Engineer: A tyrosine on one of the target's helices meets several of our nanobody's loops. The target is a HEAT repeat domain-containing protein from Capnocytophaga.

Target: MEEQIQELLNSIPQGVTYTTFPEELEPEDISQERIDGLKKLLTHEDVFIELSAAKLLCAWGIDEGFKALIQLYEAGKTEGYFTHRLHGYEGTAEQLLWVLLCYQSTKEEISEEAGEKAQQQIRPYVKQLLQKVHNPEQWKKYVEGIIN

Starting nanobody: AVQLQASGGGFVQPGGSLRLSCAASGFTFRRYNMGWFRQAPGKEREFVSAIIFLNNSTYYADSVKGRFTISRDNSKNTVYLQMNSLRAEDTATYYCAAGRGDNLDFENPDAYEYWGQGTQVTVSS

Computed backbone of the complex, before any changes:
């Protein structure tokens, strides 16, 4: 079981050479079977597994991943799981901002209308997370098109 | 294998213009921040410009603001630097770089995992 979960969360399909990060996979390299398996992890009893699946599905632009991620965030279950890649501090807010931006960007690639809808959906959470990041003025400039 | 191929450098008179290109492959270009850095002989590599993956947000060093314009074309995996009103102090080797989009230290060279070989820009009368 844990081997299957690890594969769903972390694997890179055979033949993919453009990334080692699952959240960066292009849609043609993401099977429906993998998406369905990850959706089942959205009800997992281990919060870290649930959060990991929600983040990945959200980054891939999957609606159920976005909804699950927001529910975890609103329940206060996202804190303490992420260290900033370069600076070593607790980076949960920065990671959540990044995943939400990926969600919006992926929806925009489908259509302008989908991107505008996603932008409206993430805007209140982007504003809240800006209050929690370690360099808010830099992030504010980065996301100003979303929050204004 | 990741590749960043910078081109478009050359010799130009002061006040002239050049357009640099950086063609990328081997990574998910649309999810990366792209930056331009430059290094003159005997000096440290310095930040010139960056374009952030989301919504084409752009940033410039004070020394180039208003004269240089960064842009990207995700369909061609290419970032550009339009350099206008060139000055002798712009003479340098220009490097394109790519860093993951979750890192907003984009003026810091350490935020970039991949680097191009550089293209020479020489501004002289």
């Amino acid at each position: 079981m844990e081997e299957q979960i690890q594969e769903l969360l972390n694997s890179i399909p055979q033949g993919v050479t453009y990334t080692t990060f699952p959240e960066e996979l292009e849609p043609e390299d993401i099977s429906q079977e993998r998406i369905d398996g990850l959706k089942k992890l959205l009800t997992h009893e281990d919060v870290f597994i649930e959060l990991s699946a929600a983040k990945l599905l959200c980054a891939w632009g999957i609606d159920e991943g976005f909804k699950a991620l927001i529910q975890l965030y609103e329940a206060g279950k996202t804190e303490g799981y992420f260290t900033h890649r370069l600076h070593g501090y607790e980076g949960t807010a920065e990671q959540l901002l990044w995943v939400l931006l990926c969600y919006q960007s992926t929806k925009e690639e489908i259509s302008e209308e989908a991107g505008e809808k996603a932008q409206q959906q993430i805007r209140p959470y982007v504003k809240q997370l800006l209050q929690k990041v370690h360099n808010p003025e830099q992030w504010k400039k980065y996301v100003e098109g979303i929050i204004n | 294998a990741v590749q960043l191929q910078a081109s478009g450098g050359g010799f130009v008179q002061p006040g002239g213009s050049l357009r640099l290109s950086c063609a990328a492959s081997g990574f998910t270009f649309r999810r990366y921040n792209m930056g331009w850095f430059r290094q003159a002989p005997g000096k440290e590599r310095e930040f010139v410009s960056a374009i952030i993956f989301l919504n084409n947000s752009t940033y410039y060093a004070d020394s180039v603001k208003g004269r240089f314009t960064i842009s990207r074309d995700n369909s061609k995996n290419t970032v550009y630097l339009q350099m206008n009103s060139l000055r002798a102090e712009d003479t340098a080797t220009y490097y394109c770089a790519a860093g993951r989009g979750d890192n907003l230290d984009f003026e810091n060279p350490d935020a970039y995992e991949y680097w191009g070989q550089g293209t020479q820009v020489t501004v002289s009368s």

Analyst: Every structure and outcome here is computed, with no experiment behind it. Numbering is sequential along each chain, not an antibody scheme.

Engineer: Tell me what R30P, in CDR1, does to affinity.

Analyst: It sharply lowers predicted affinity. R30 forms a salt bridge with target E26 and lies against E109, while the variant has no reliable placement. Losing the charge or constraining the loop could be responsible.

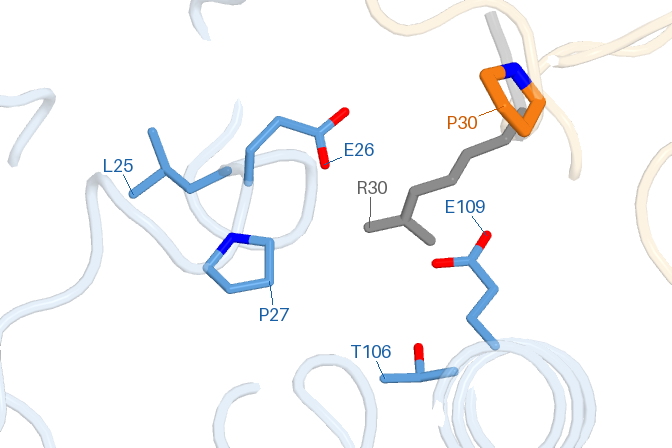
R30P laid onto the earlier pose near target E26 and E109, with the old side chain gray, the new one orange and target residues blue. Here and below, any dashes link polar atoms that lie close in one sampled model; a bond that most other predictions lack is treated as absent in the text.

Engineer: Would the neighboring R31Y variant lose grip?

Analyst: No, its modelled grip stays about the same. Tyrosine keeps arginine's contact with target C102 and its hydrogen bonds to T106 and the A59 backbone, trading a bond to E23's backbone for packing against E24.

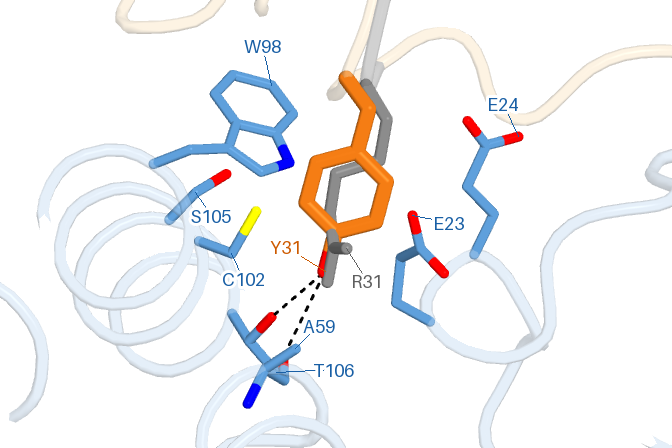
R31Y near target E24, A59, C102 and T106.

Engineer: Does F53Y, in CDR2, hurt binding?

Analyst: Yes, predicted binding suffers badly. F53 nestles among target W98, L101, C102 and S105, and the variant finds no convincing pose. An added hydroxyl may fit this largely nonpolar patch poorly.

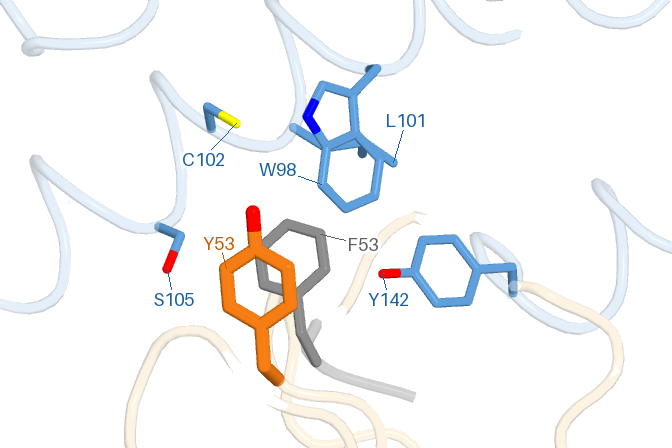
F53Y near target W98, L101, C102 and S105.

Engineer: Describe the affinity change from Y59D, further along CDR2.

Analyst: Predicted affinity holds steady. Tyrosine rests on target K141 and bonds to the backbones of K141 and Y142. Aspartate forms a salt bridge with K141 instead, apparently a fair exchange.

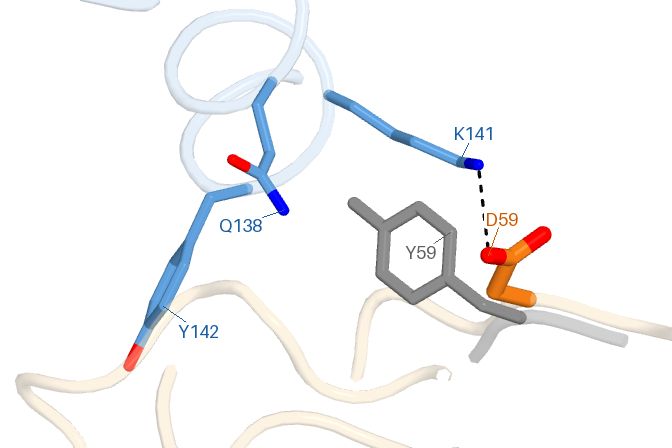
Y59D near target K141 and Y142.

Engineer: What does N33I, in CDR1, do to affinity?

Analyst: It lowers predicted affinity. Asparagine grazes target Y142, whereas isoleucine makes no lasting contact, and CDR2 loses packing against target L101 and I146. A bulkier, nonpolar residue may unsettle its neighbors.

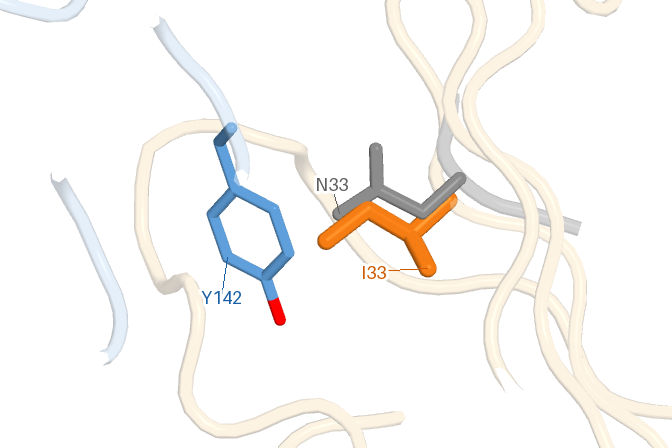
N33I beside target Y142.

Engineer: Would L54Y, in CDR2, loosen the grip?

Analyst: No, the modelled grip tightens greatly, making this the best design so far. Leucine touches target S105 and I146. Tyrosine packs against L101 and I146, bonds backbone to backbone with S105, and hydrogen-bonds to Y142's backbone. Its ring probably fills the space better while anchoring its hydroxyl.

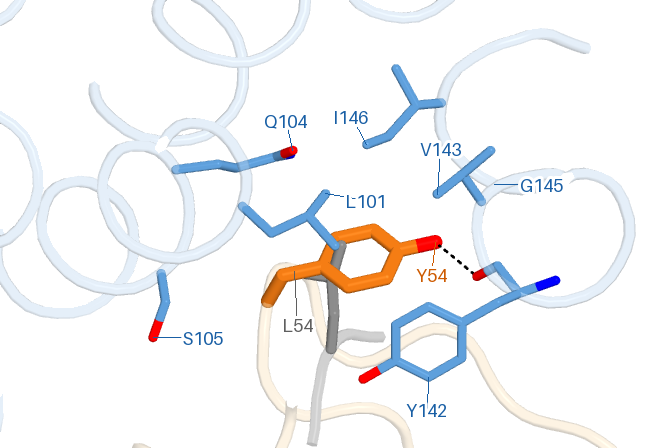
L54Y near target L101, S105, Y142 and I146.

Engineer: With L54Y carried forward, does R31V hurt binding?

Analyst: Yes, it hurts predicted binding. Valine retains contact with target E24 but loses C102 and the hydrogen bonds to E23, A59 and T106. Since tyrosine is tolerated here, reach seems more important than charge.

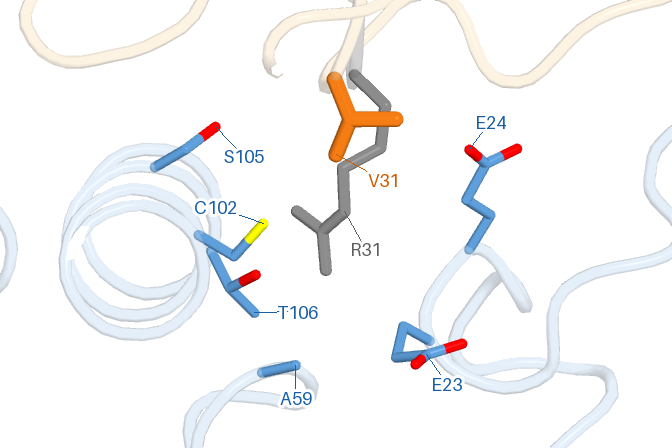
R31V near target E23, E24, A59 and T106.

Engineer: Describe the affinity change from F53W.

Analyst: Predicted affinity falls. Tryptophan keeps the packing against target L101, C102 and S105 and adds a hydrogen bond to Y142, though binder R30 loses its bond to target T106. The local contacts don't explain the fall; the larger ring may crowd the site.

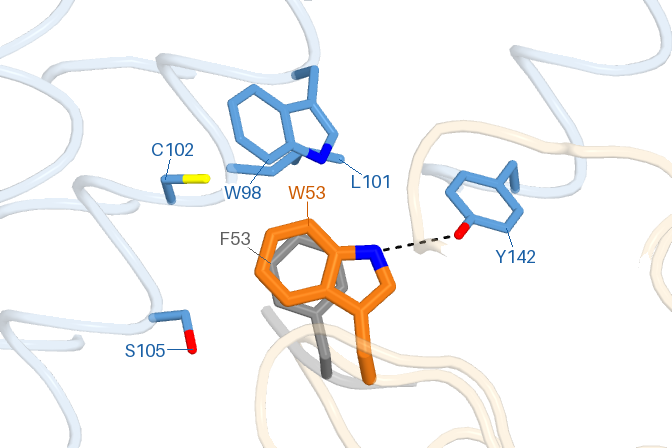
F53W near target L101, C102, S105 and Y142.

Engineer: Tell me what N56L, in CDR2, does to affinity.

Analyst: It leaves predicted affinity essentially unchanged. Asparagine has no consistent partner, and leucine only brushes target E108. Neighboring binder residues gain backbone hydrogen bonds without evident benefit.

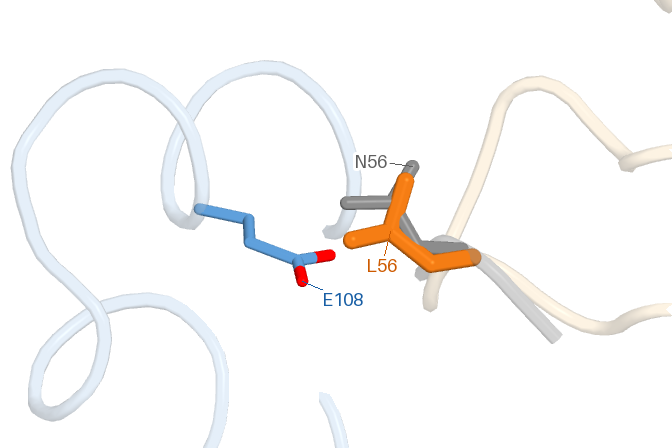
N56L beside target E108.

Engineer: If the F53R variant were made, would it lose grip?

Analyst: Yes, its grip is expected to loosen greatly. Arginine gives up target L101, C102 and S105 for W98 and a backbone hydrogen bond with Y142, and the binder shifts. That patch probably resists burying a charge.

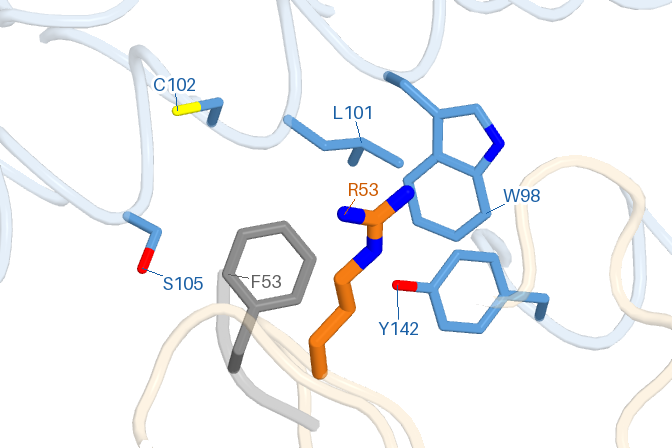
F53R near target W98, L101, C102 and Y142.

Engineer: Does S57R, also in CDR2, hurt binding?

Analyst: No, it helps predicted binding and joins L54Y in the best design so far. Serine scarcely reaches target G145. Arginine lies along E144 and G145 and forms a salt bridge with E144, so length and positive charge both plausibly contribute.

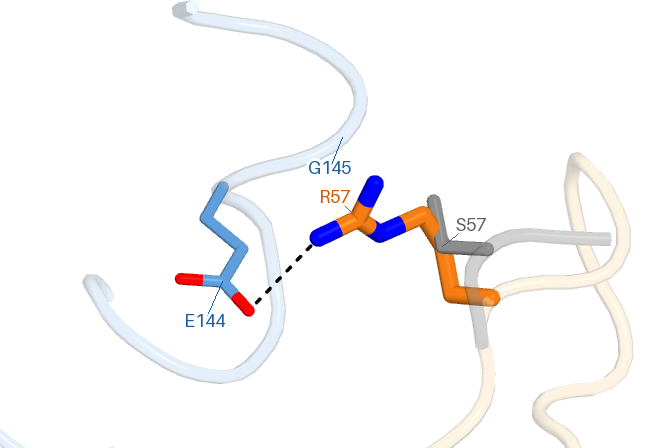
S57R near target E144 and G145.

Engineer: Describe the affinity change from L104P, in CDR3.

Analyst: Predicted affinity rises, and this mutation is kept too. Both residues sit against target Q138, W139 and Y142, but binder N33 now packs against Y142, and binder D105 against Q138. Proline may hold the loop in a favorable shape.

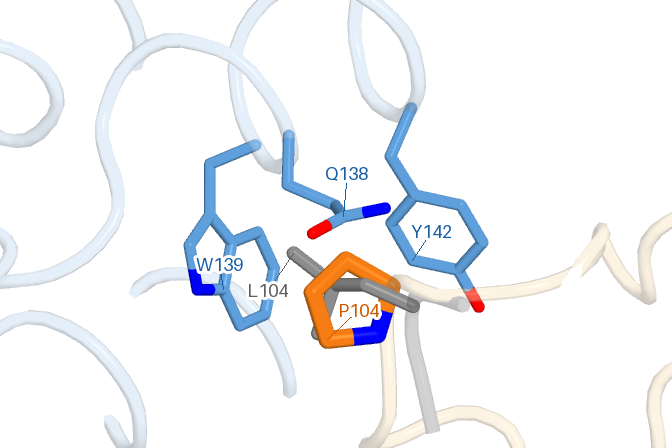
L104P near target Q138, W139 and Y142.

Engineer: What does D102Y, in the same loop, do to affinity?

Analyst: It leaves predicted affinity about level. Tyrosine keeps aspartate's contact with target W98 and adds H87, but the extra surface seems to contribute little.

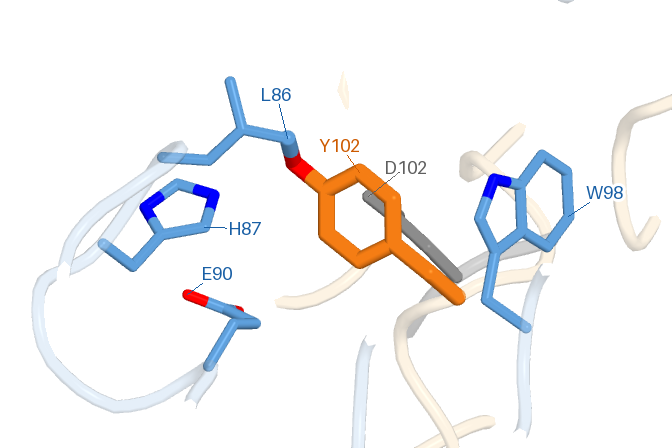
D102Y near target H87 and W98.

Engineer: Would T28L, in CDR1, loosen the grip?

Analyst: No, the computed grip stays much the same. Leucine still touches target E24 and adds E26, perhaps offsetting the loss of threonine's hydrogen bond to the E24 backbone.

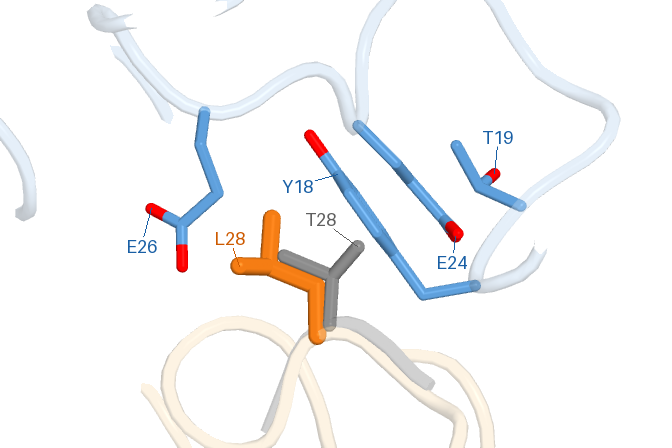
T28L near target E24 and E26.

Engineer: Does N33T hurt binding?

Analyst: No, predicted binding is essentially unchanged. By now N33 both packs against and hydrogen-bonds to target Y142, and threonine preserves the bond. Together with the isoleucine trial, this suggests a preference for small polar residues.

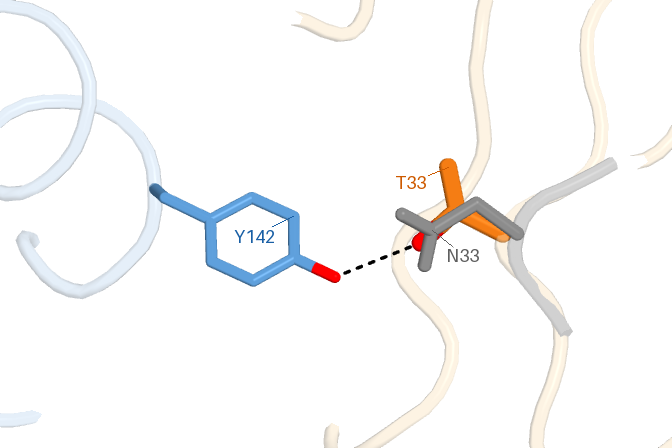
N33T beside target Y142.

Engineer: Describe the affinity change from F106D, in CDR3.

Analyst: Predicted affinity falls. Phenylalanine covers target K141 and Y142, while aspartate only skims Y142. A negative charge near that lysine apparently cannot replace the ring's packing.

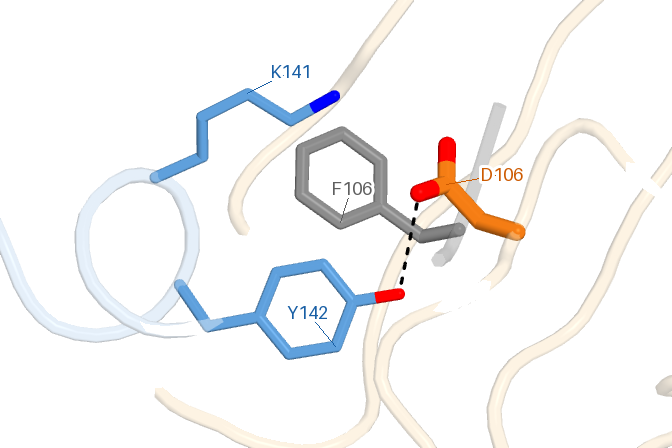
F106D near target K141 and Y142.

Engineer: Tell me what N103F, also in CDR3, does to affinity.

Analyst: It leaves predicted affinity about the same. Asparagine lightly touches target Y142, and phenylalanine settles against H84 and L86 instead, which may be too peripheral to matter.

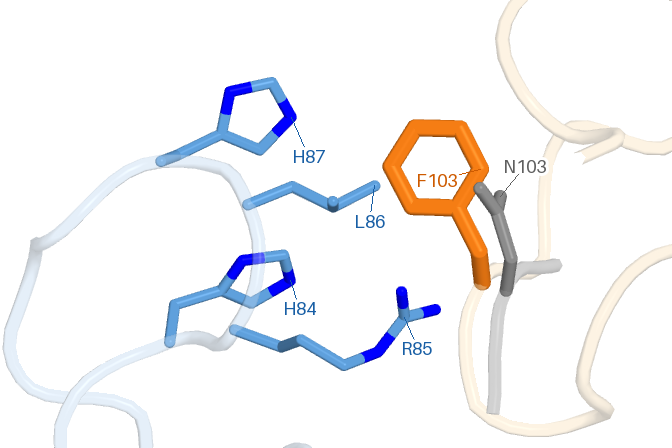
N103F near target H84 and L86.

Engineer: Which design ranks highest overall?

Analyst: The one carrying L54Y, S57R and L104P. It is predicted to bind far better than the start, with a confidently modelled interface.

Its sequence: AVQLQASGGGFVQPGGSLRLSCAASGFTFRRYNMGWFRQAPGKEREFVSAIIFYNNRTYYADSVKGRFTISRDNSKNTVYLQMNSLRAEDTATYYCAAGRGDNPDFENPDAYEYWGQGTQVTVSS

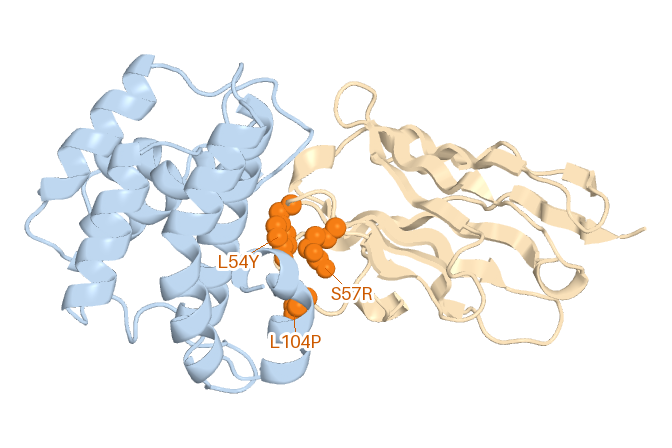
The whole final complex, with the target pale blue, the binder pale orange and the side chains changed by L54Y, S57R and L104P as orange spheres.

Engineer: What does this target want from a binder?

Analyst: The predictions favor closely fitted rings in CDR2: phenylalanine at 53 against target W98, L101, C102 and S105, and tyrosine at 54 against L101 and I146. Around target Y142, they favor a small polar residue at binder position 33, proline at 104 and phenylalanine at 106.

They also favor arginines at 30 and 57, facing the target's glutamates, and a long hydrogen-bonding side chain at 31. Binder positions 28, 56, 59, 102 and 103 tolerate the mutations tried, so extra contacts alone promise little. The choices to avoid are proline at 30, valine at 31, isoleucine at 33, aspartate at 106, and a larger or more polar replacement for F53.